# Side-chain changes in a minibinder against a Xenophilus Fur family regulator

The target was a Fur family transcriptional regulator from Xenophilus.

Target sequence: MTPQPASPLLERLRRAGLRPTAARLGILQVFAAAPQEALCAEEVFRRALRQGAPGSLGTVYRTVYQLEARGLLLGETAADGMARYRLTPEGPAACPPLRLRCPSSGRLLELADAPLKERLVAVARREGVDLRGMALVIAPVDEAPGLAR

Starting binder sequence: SEALKEFKKFLKEMAETFKEEKEMGASERYIEAMAERFKRHMKPMIKKIGVTEKEFEEAMDEFFEAIR

Here is the predicted structure of the unmutated complex.
């Protein structure tokens, strides 16, 4: 019997600083089974139900937002206004998505500069940080309560 | 109404999720951006939730206060 490699998704959660709860693993497994599809939370919920004991739709929403916040899911707004998500690509050819958060609006701007992305991953690896399979965001740090000068 | 009560309960749970992300080191600006995106994603669902636009806006204002 070949053991199932549950550890790749578990390791992705650990790299992102998340404990591997049943909800997080179950939802990642839904996305891992459909890596090219962008799924809304309701569809994730339906597929998770088929895989085992159901959680709530609220749990799915919370978990998806947590996974996206840690770069494990890529979020987008579809033409119908619905949020959709897919698993952040992982693998030697995958260049992680890189986004810039505008400080005044909070809006995320997609950056399509592959050499910059590769440099960021390489520098992080040298410092012992593994960014594989995580979407990256560049944003200004929060400042002390301050006045514009 | 029952729909508004359930919606506020859901928002309270989401606020706890955002507060947990802040405790884990997410910046205030990132949390604000994600919370605003969450609100945009919930807007198409107002009718399905069963609340008025005014009730939605007031509940979302409370949500933003809760994650500060």
């Amino acid at each position: 019997m070949t053991p199932q490699p549950a550890s790749p998704l578990l390791e992705r959660l650990r790299r992102a600083g998340l404990r591997p709860t049943a909800a997080r693993l179950g939802i990642l497994q839904v996305f891992a089974a459909a890596p090219q599809e962008a799924l809304c939370a309701e569809e994730v919920f339906r597929r998770a139900l088929r895989q085992g004991a159901p959680g709530s739709l609220g749990t799915v929403y919370r978990t998806v937002y947590q996974l996206e916040a840690r770069g494990l899911l890529l979020g987008e707004t579809a033409a119908d206004g619905m949020a959709r998500y897919r698993l952040t690509p992982e693998g030697p050819a995958a260049c992680p998505p890189l986004r810039l958060r505008c400080p005044s609006s909070g809006r995320l701007l997609e950056l399509a500069d592959a050499p910059l992305k590769e440099r960021l991953v390489a520098v992080a690896r040298r410092e012992g940080v593994d960014l594989r399979g995580m979407a990256l965001v560049i944003a200004p740090v929060d400042e002390a309560p301050g006045l514009a000068r | 109404s029952e729909a508004l009560k359930e919606f506020k309960k859901f928002l309270k749970e989401m606020a706890e999720t955002f507060k947990e992300e802040k405790e884990m080191g997410a910046s205030e600006r990132y949390i604000e951006a994600m919370a605003e995106r969450f609100k945009r994603h919930m807007k198409p669902m107002i009718k399905k939730i069963g609340v008025t636009e005014k009730e939605f806006e007031e509940a979302m204002d409370e949500f933003f206060e809760a994650i500060r």

All structures and outcomes described here were predicted by computation, and none was measured in an experiment.

Variant 1. M34F appeared to impair predicted binding to the target. In the starting design, which served as the first baseline, M34 in binder helix 2 lay against target Y65. With phenylalanine there, the complex could not be modelled reliably. A rigid ring may have fitted beside the tyrosine less well than the flexible methionine, which was retained.

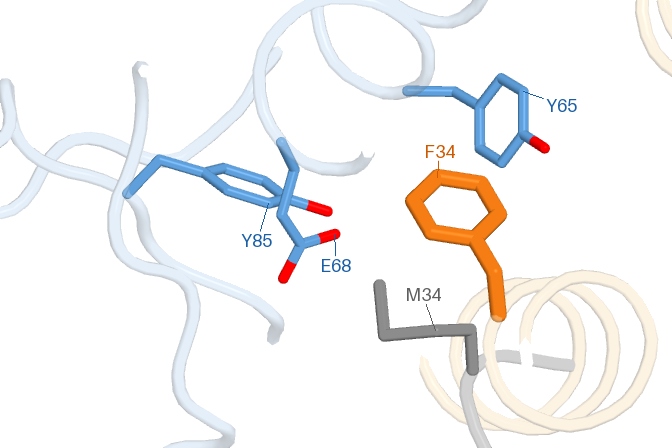
M34F is shown near target Y65, E68 and Y85, with the old side chain in gray, the new one in orange and target residues in blue. In every panel, a dashed line is a polar contact in that particular model; the description keeps to bonds found in a majority of the models.

Variant 2. The R37W variant was predicted to bind the target worse and was dropped. R37, in binder helix 2, had formed a salt bridge with target E68. Tryptophan is bulky and has no charge to pair with a glutamate, which may explain why no dependable binding arrangement emerged.

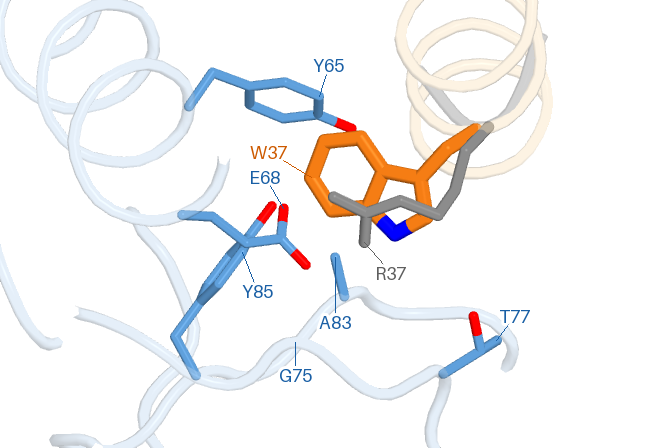
R37W is overlaid on the baseline pose near target Y65, E68, A83 and Y85.

Variant 3. Relative to the baseline, E13D with F38H seemed to disfavor the modelled complex, and neither was kept. E13 in binder helix 1 had rested on target R62 and formed a salt bridge with it, while F38 in helix 2 had packed against target Y65 and hydrogen-bonded to it through the backbone. The variant's position on the target was uncertain. Either the shorter acid or the more polar ring could have been responsible.

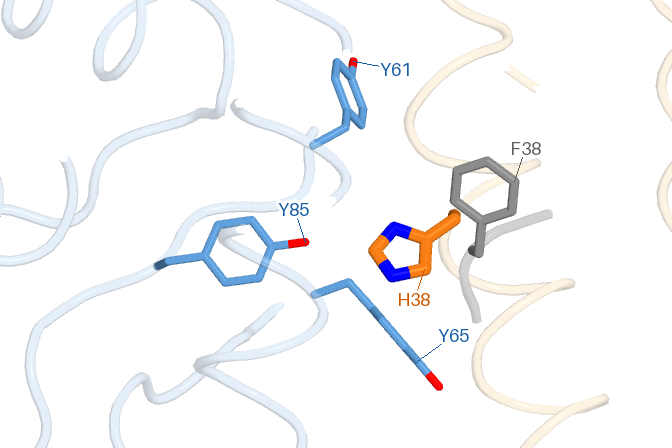
F38H is shown near target Y61, Y65 and Y85.

Variant 4. S27E appeared to have essentially no effect on predicted binding. S27, in the loop between binder helices 1 and 2, had touched target D142, whereas the glutamate found no consistent partner. The serine's contact therefore seemed to contribute little, and the baseline stood.

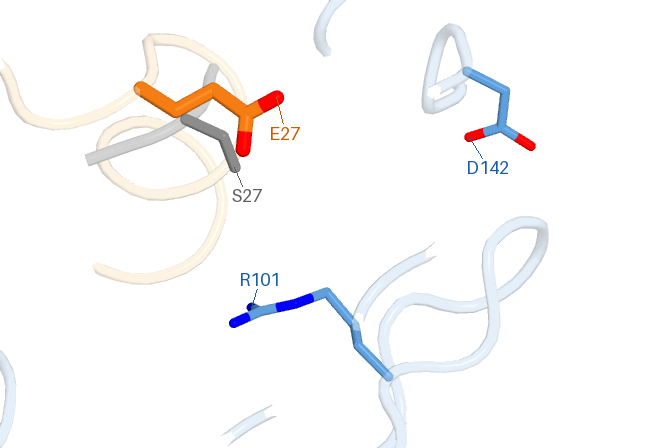
S27E is shown near target R101 and D142.

Variant 5. The variant combining F10S and Y30L was a weaker predicted binder and was set aside. F10 in binder helix 1 had covered target G58 and Y61, while Y30 in helix 2 had only grazed target A69 and R101. The model could not place the variant with any certainty. Replacing a large nonpolar ring with serine was a plausible cause, but its effect was not separated from that of Y30L.

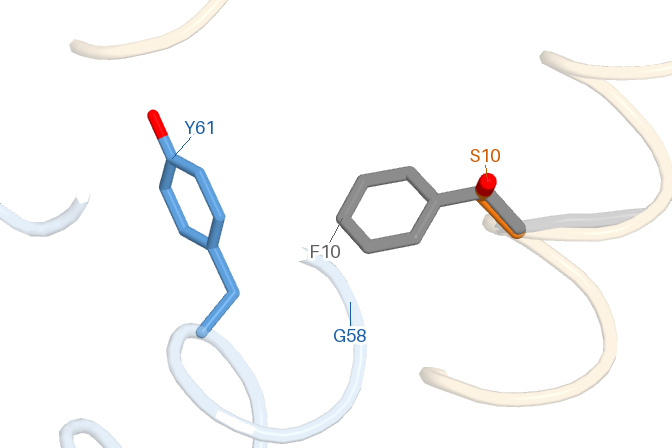
F10S is overlaid on the baseline pose near target G58 and Y61.

Variant 6. Compared with the baseline, F38I seemed to disfavor complex formation in the prediction. The phenylalanine had lain against target Y65, and the isoleucine variant gave no reliable arrangement. Because both side chains are nonpolar, the result suggested that this helix 2 position needed the size or flat face of the ring as well. F38 was retained.

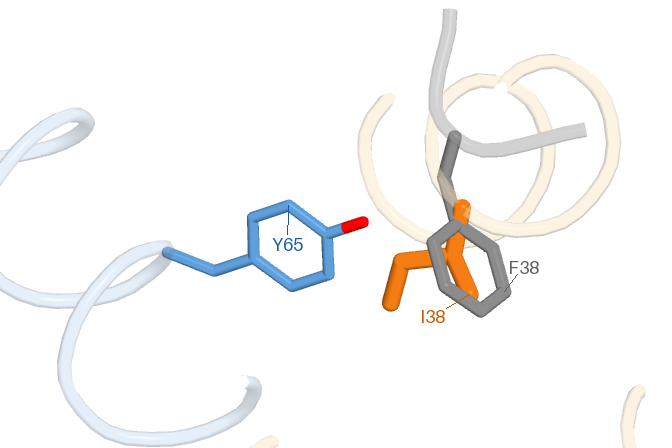
F38I is shown beside target Y65.

Variant 7. M24A appeared to improve predicted binding and became the baseline. Both the methionine and the alanine, in binder helix 1, only brushed target R70, so the contacts at this position did not explain the gain. Nearby, binder E20 and E21 gained hydrogen bonds to target Q66, and E21 came to rest on target A69. The smaller side chain may have let this stretch of helix settle more favorably against the target.

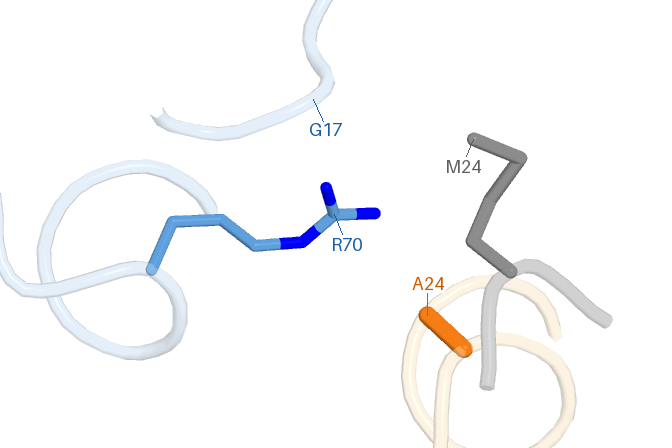
M24A is shown near target G17 and R70.

Variant 8. The Y30K variant was predicted to bind better and was carried forward with M24A. In the baseline, Y30 of binder helix 2 had packed against target A69. Lysine kept that contact and added a hydrogen bond to the backbone of target E68, probably because its flexible chain could lie along the alanine while its amine reached a carbonyl oxygen. Binder E21, M34 and R37 also gained packing against target Q66, E68 and G75, respectively. Hydrogen bonds from binder E20 to target Q66, binder R29 to the target P103 backbone and binder H41 to target Y65 were lost.

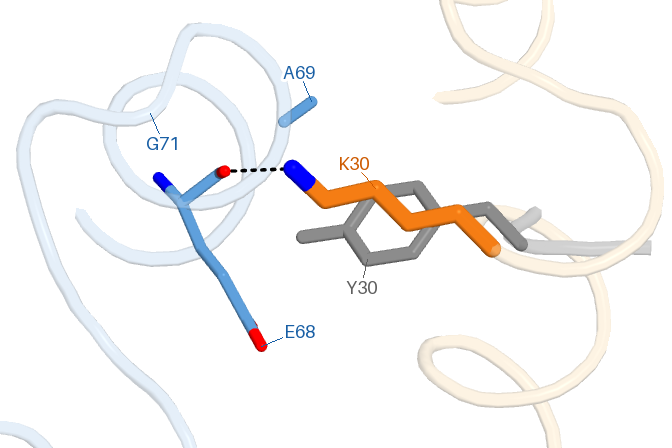
Y30K is shown near target E68, A69 and G71, with the earlier binder overlaid on the new pose.

Variant 9. Relative to the new baseline, F10I seemed to strongly disfavor the modelled complex and was rejected. The helix 1 phenylalanine had packed against target G58 and Y61, and without it no credible pose was found. Glycine leaves an open patch on a helix surface, which a broad ring may cover better than a short, branched side chain. This reading also fitted the earlier variant containing F10S.

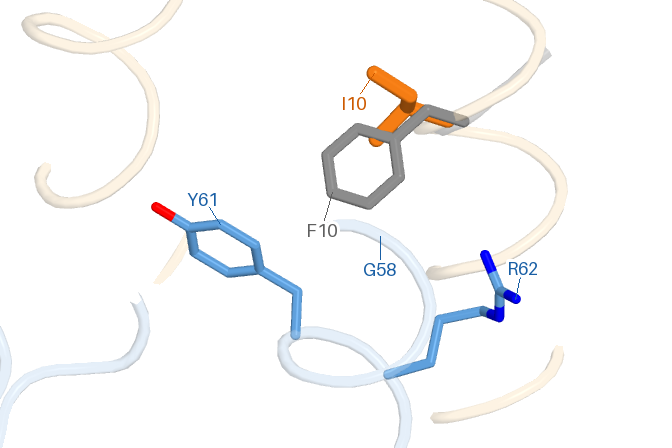
F10I is overlaid on the baseline pose near target G58, Y61 and R62.

Variant 10. E21R appeared to impair predicted binding severely and was not kept. E21 in binder helix 1 had formed a salt bridge with target R70, hydrogen-bonded to Q66 and packed against Q66, A69 and R70. The arginine variant could not be positioned reliably. Reversing the charge probably turned attraction to target R70 into repulsion.

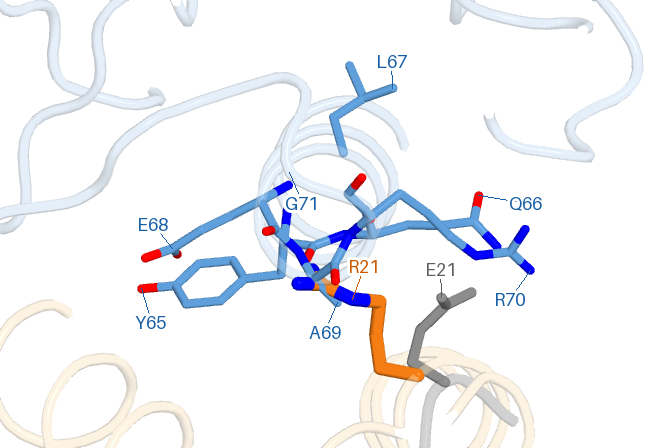
E21R is overlaid on the baseline pose near target Q66, A69 and R70.

Variant 11. The K30H variant was expected to bind far worse and was dropped. Unlike the lysine, histidine made no hydrogen bond to the target E68 backbone and scarcely reached target A69. Binder M34 lost its packing against target E68, and binder R37 lost its packing against target G75 and A83, although binder T17 gained contact with target R62. As with the original tyrosine, a ring seemed less able than a long, flexible amine to engage the target backbone.

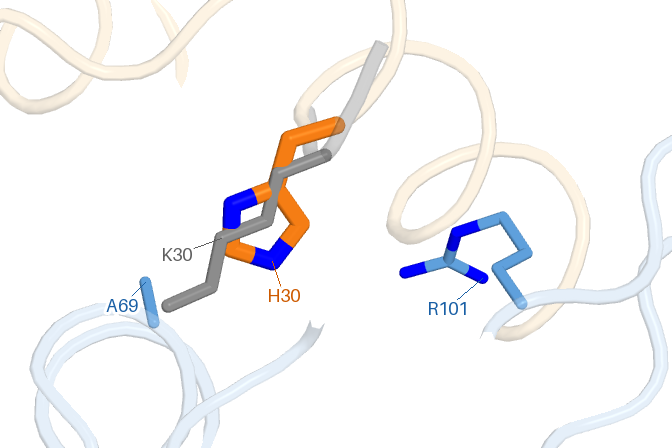
K30H is shown near target A69 and R101, with the earlier binder overlaid on the new pose.

Variant 12. Against the baseline, I31L with F38I seemed to greatly disfavor predicted complex formation, and both were discarded. In binder helix 2, I31 had made only a glancing contact with target A69, while F38 had packed against target Y61 and Y65. The variant's binding arrangement remained unresolved. F38I had already been unfavorable alone and probably contributed here, but the effect of I31L was unknown.

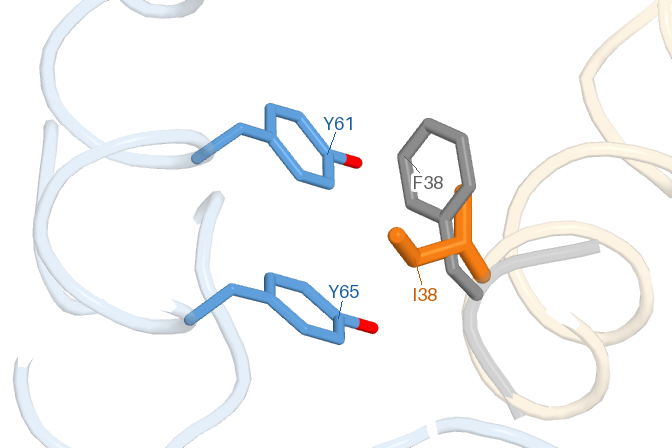
F38I is overlaid on the baseline pose near target Y61 and Y65.

Variant 13. H41E with P44A appeared to improve predicted binding greatly, and both helix 2 changes entered the baseline. H41 had hydrogen-bonded to target E42 and Y61 and packed against Y61. Glutamate gave up those contacts for a hydrogen bond to target Y65, while keeping the packing against M82 and A83 and the hydrogen bond to the A83 backbone. P44 had had no persistent partner, and A44 only skimmed target M82. Binder R37 gained packing and a hydrogen bond with target Y65, and the binder F38 backbone bonded to the same tyrosine, while binder R40 lost its hydrogen bond to target T77. A carboxylate is a good acceptor for a tyrosine hydroxyl, and replacing proline may have made the helix more regular, but the credit could not be divided between the changes.

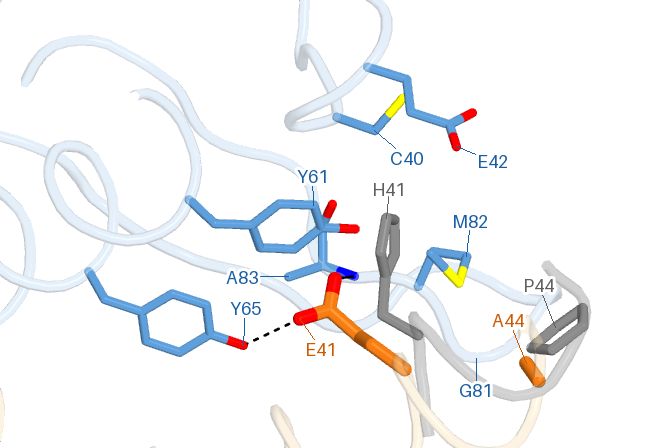
H41E and P44A are shown near target E42, Y61, Y65, M82 and A83.

Variant 14. The E41A variant bound far worse in the prediction and was rejected. Alanine kept none of the glutamate's contacts with target Y65, M82 or A83. Binder R37 also lost its hold on target Y65, and the salt bridge from binder K48 to target E42 disappeared, although binder R40 regained its bond to target T77. E41 thus seemed to support the surrounding interface by linking a target helix to a target strand. The comparison showed its value over alanine without establishing how much of the preceding gain came from H41E.

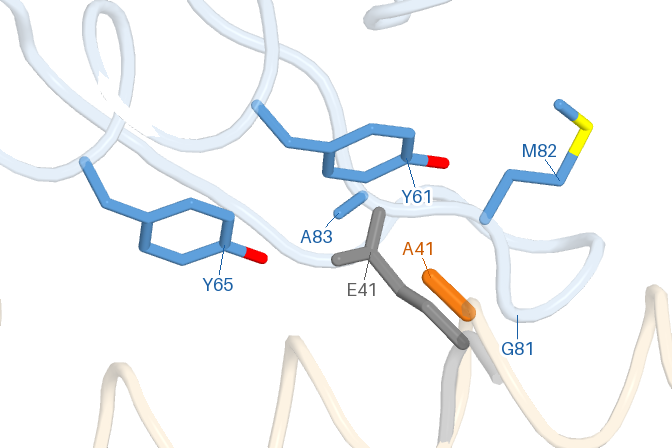
E41A is shown near target Y61, Y65, M82 and A83.

Variant 15. Relative to the baseline, E21Q seemed to markedly disfavor the computed complex, so E21 was retained. Glutamine still lay against target A69 and formed a hydrogen bond to R70, but the salt bridge and the contacts with Q66 were gone. Since glutamine is nearly the same size as glutamate, this result and E21R together pointed to a need for negative charge opposite target R70.

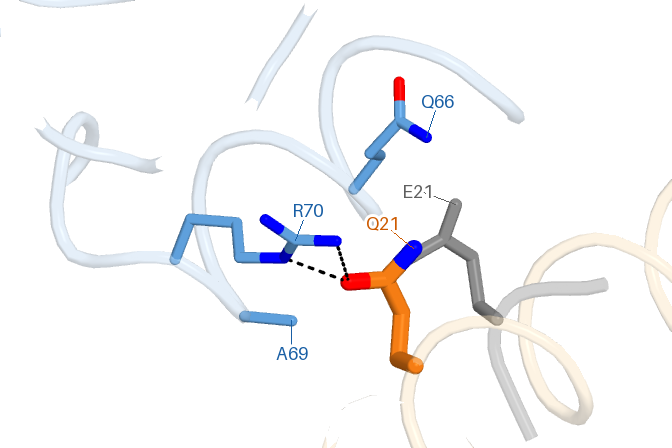
E21Q is shown near target Q66, A69 and R70.

Variant 16. K43R appeared to leave predicted binding about the same and was not adopted. Neither side chain at this helix 2 position engaged the target consistently, and the change preserved the positive charge. A hydrogen bond from binder K30 to the target A69 backbone was lost without evident cost.

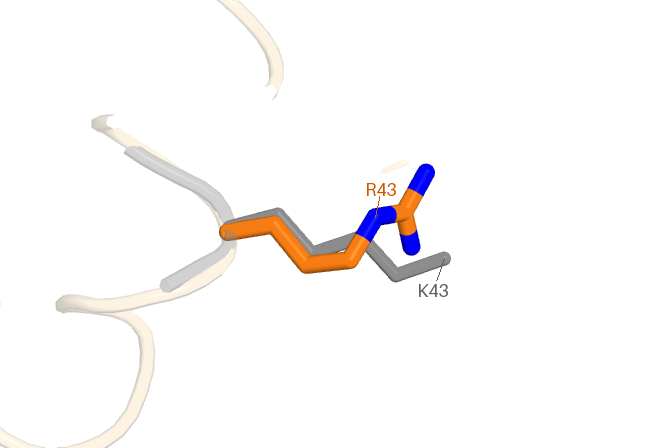
K43R is shown with no target residue close enough to be drawn.

Variant 17. The A3R variant brought no clear gain or loss in predicted binding, and the baseline was unchanged. Position 3, near the start of binder helix 1, made no lasting target contact with either side chain. Binder K30 lost its contacts with target A69, and binder M45 no longer packed against target M82, but these distant shifts had no obvious link to the change.

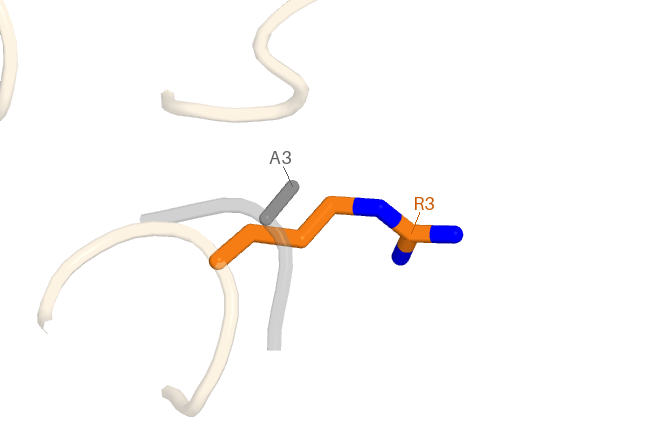
A3R is shown with no target residue close enough to be drawn.

Variant 18. Compared with the baseline, A33S seemed to leave the modelled complex essentially unaffected and was not carried forward. Although position 33 lay beside the interface residue M34 in binder helix 2, neither alanine nor serine made a stable target contact. The added hydroxyl apparently had no target partner to use.

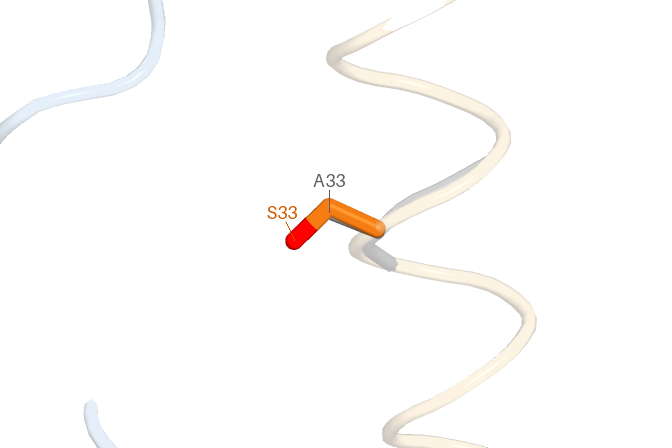
A33S is shown with no target residue close enough to be drawn.

The best design overall was variant 13, which carried M24A, Y30K, H41E and P44A. It was predicted to bind far better than the starting design, and its interface was modelled with confidence.

Final binder sequence: SEALKEFKKFLKEMAETFKEEKEAGASERKIEAMAERFKREMKAMIKKIGVTEKEFEEAMDEFFEAIR

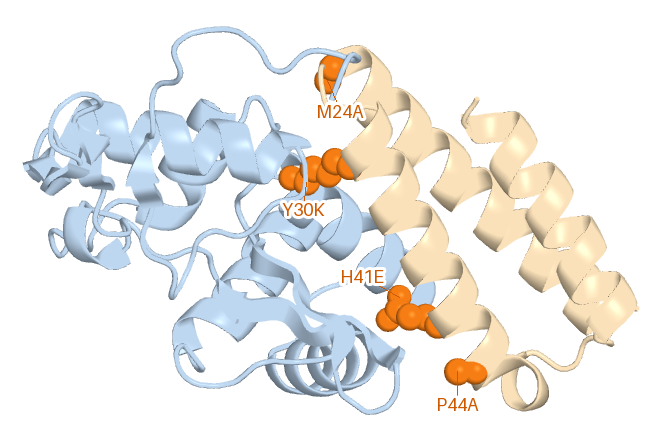
The whole final complex is shown with the target in pale blue, the binder in pale orange and the side chains that differ from the start as orange spheres.

The predictions favored a nonpolar binder face covering target Y61 and Y65. It was formed by binder F10, M14, F18, M34, F38, M42 and M45, although M14, F18, M42 and M45 were never varied. Phenylalanine was preferred to isoleucine at position 10, over target G58 and Y61, and at position 38, against both tyrosines. At position 34, flexible methionine was preferred to phenylalanine.

Around this face, the predictions favored long polar side chains with specific partners. These were glutamate at binder position 21 for target Q66 and R70, lysine at 30 for the target backbone at E68 and A69, arginine at 37 for target E68, Y65 and Y85, and glutamate at 41 for target Y65 and the A83 backbone. Binder K48 added a salt bridge to target E42 but was not varied. Alanine suited binder position 24 and, in combination with E41, position 44, while the changes tried at 3, 27, 33 and 43 made little difference. The changes to avoid, according to the predictions, were removing the rings at 10 or 38, neutralizing or reversing the charge at 21, placing rings at 30, 34 or 37, and truncating the side chain at 41.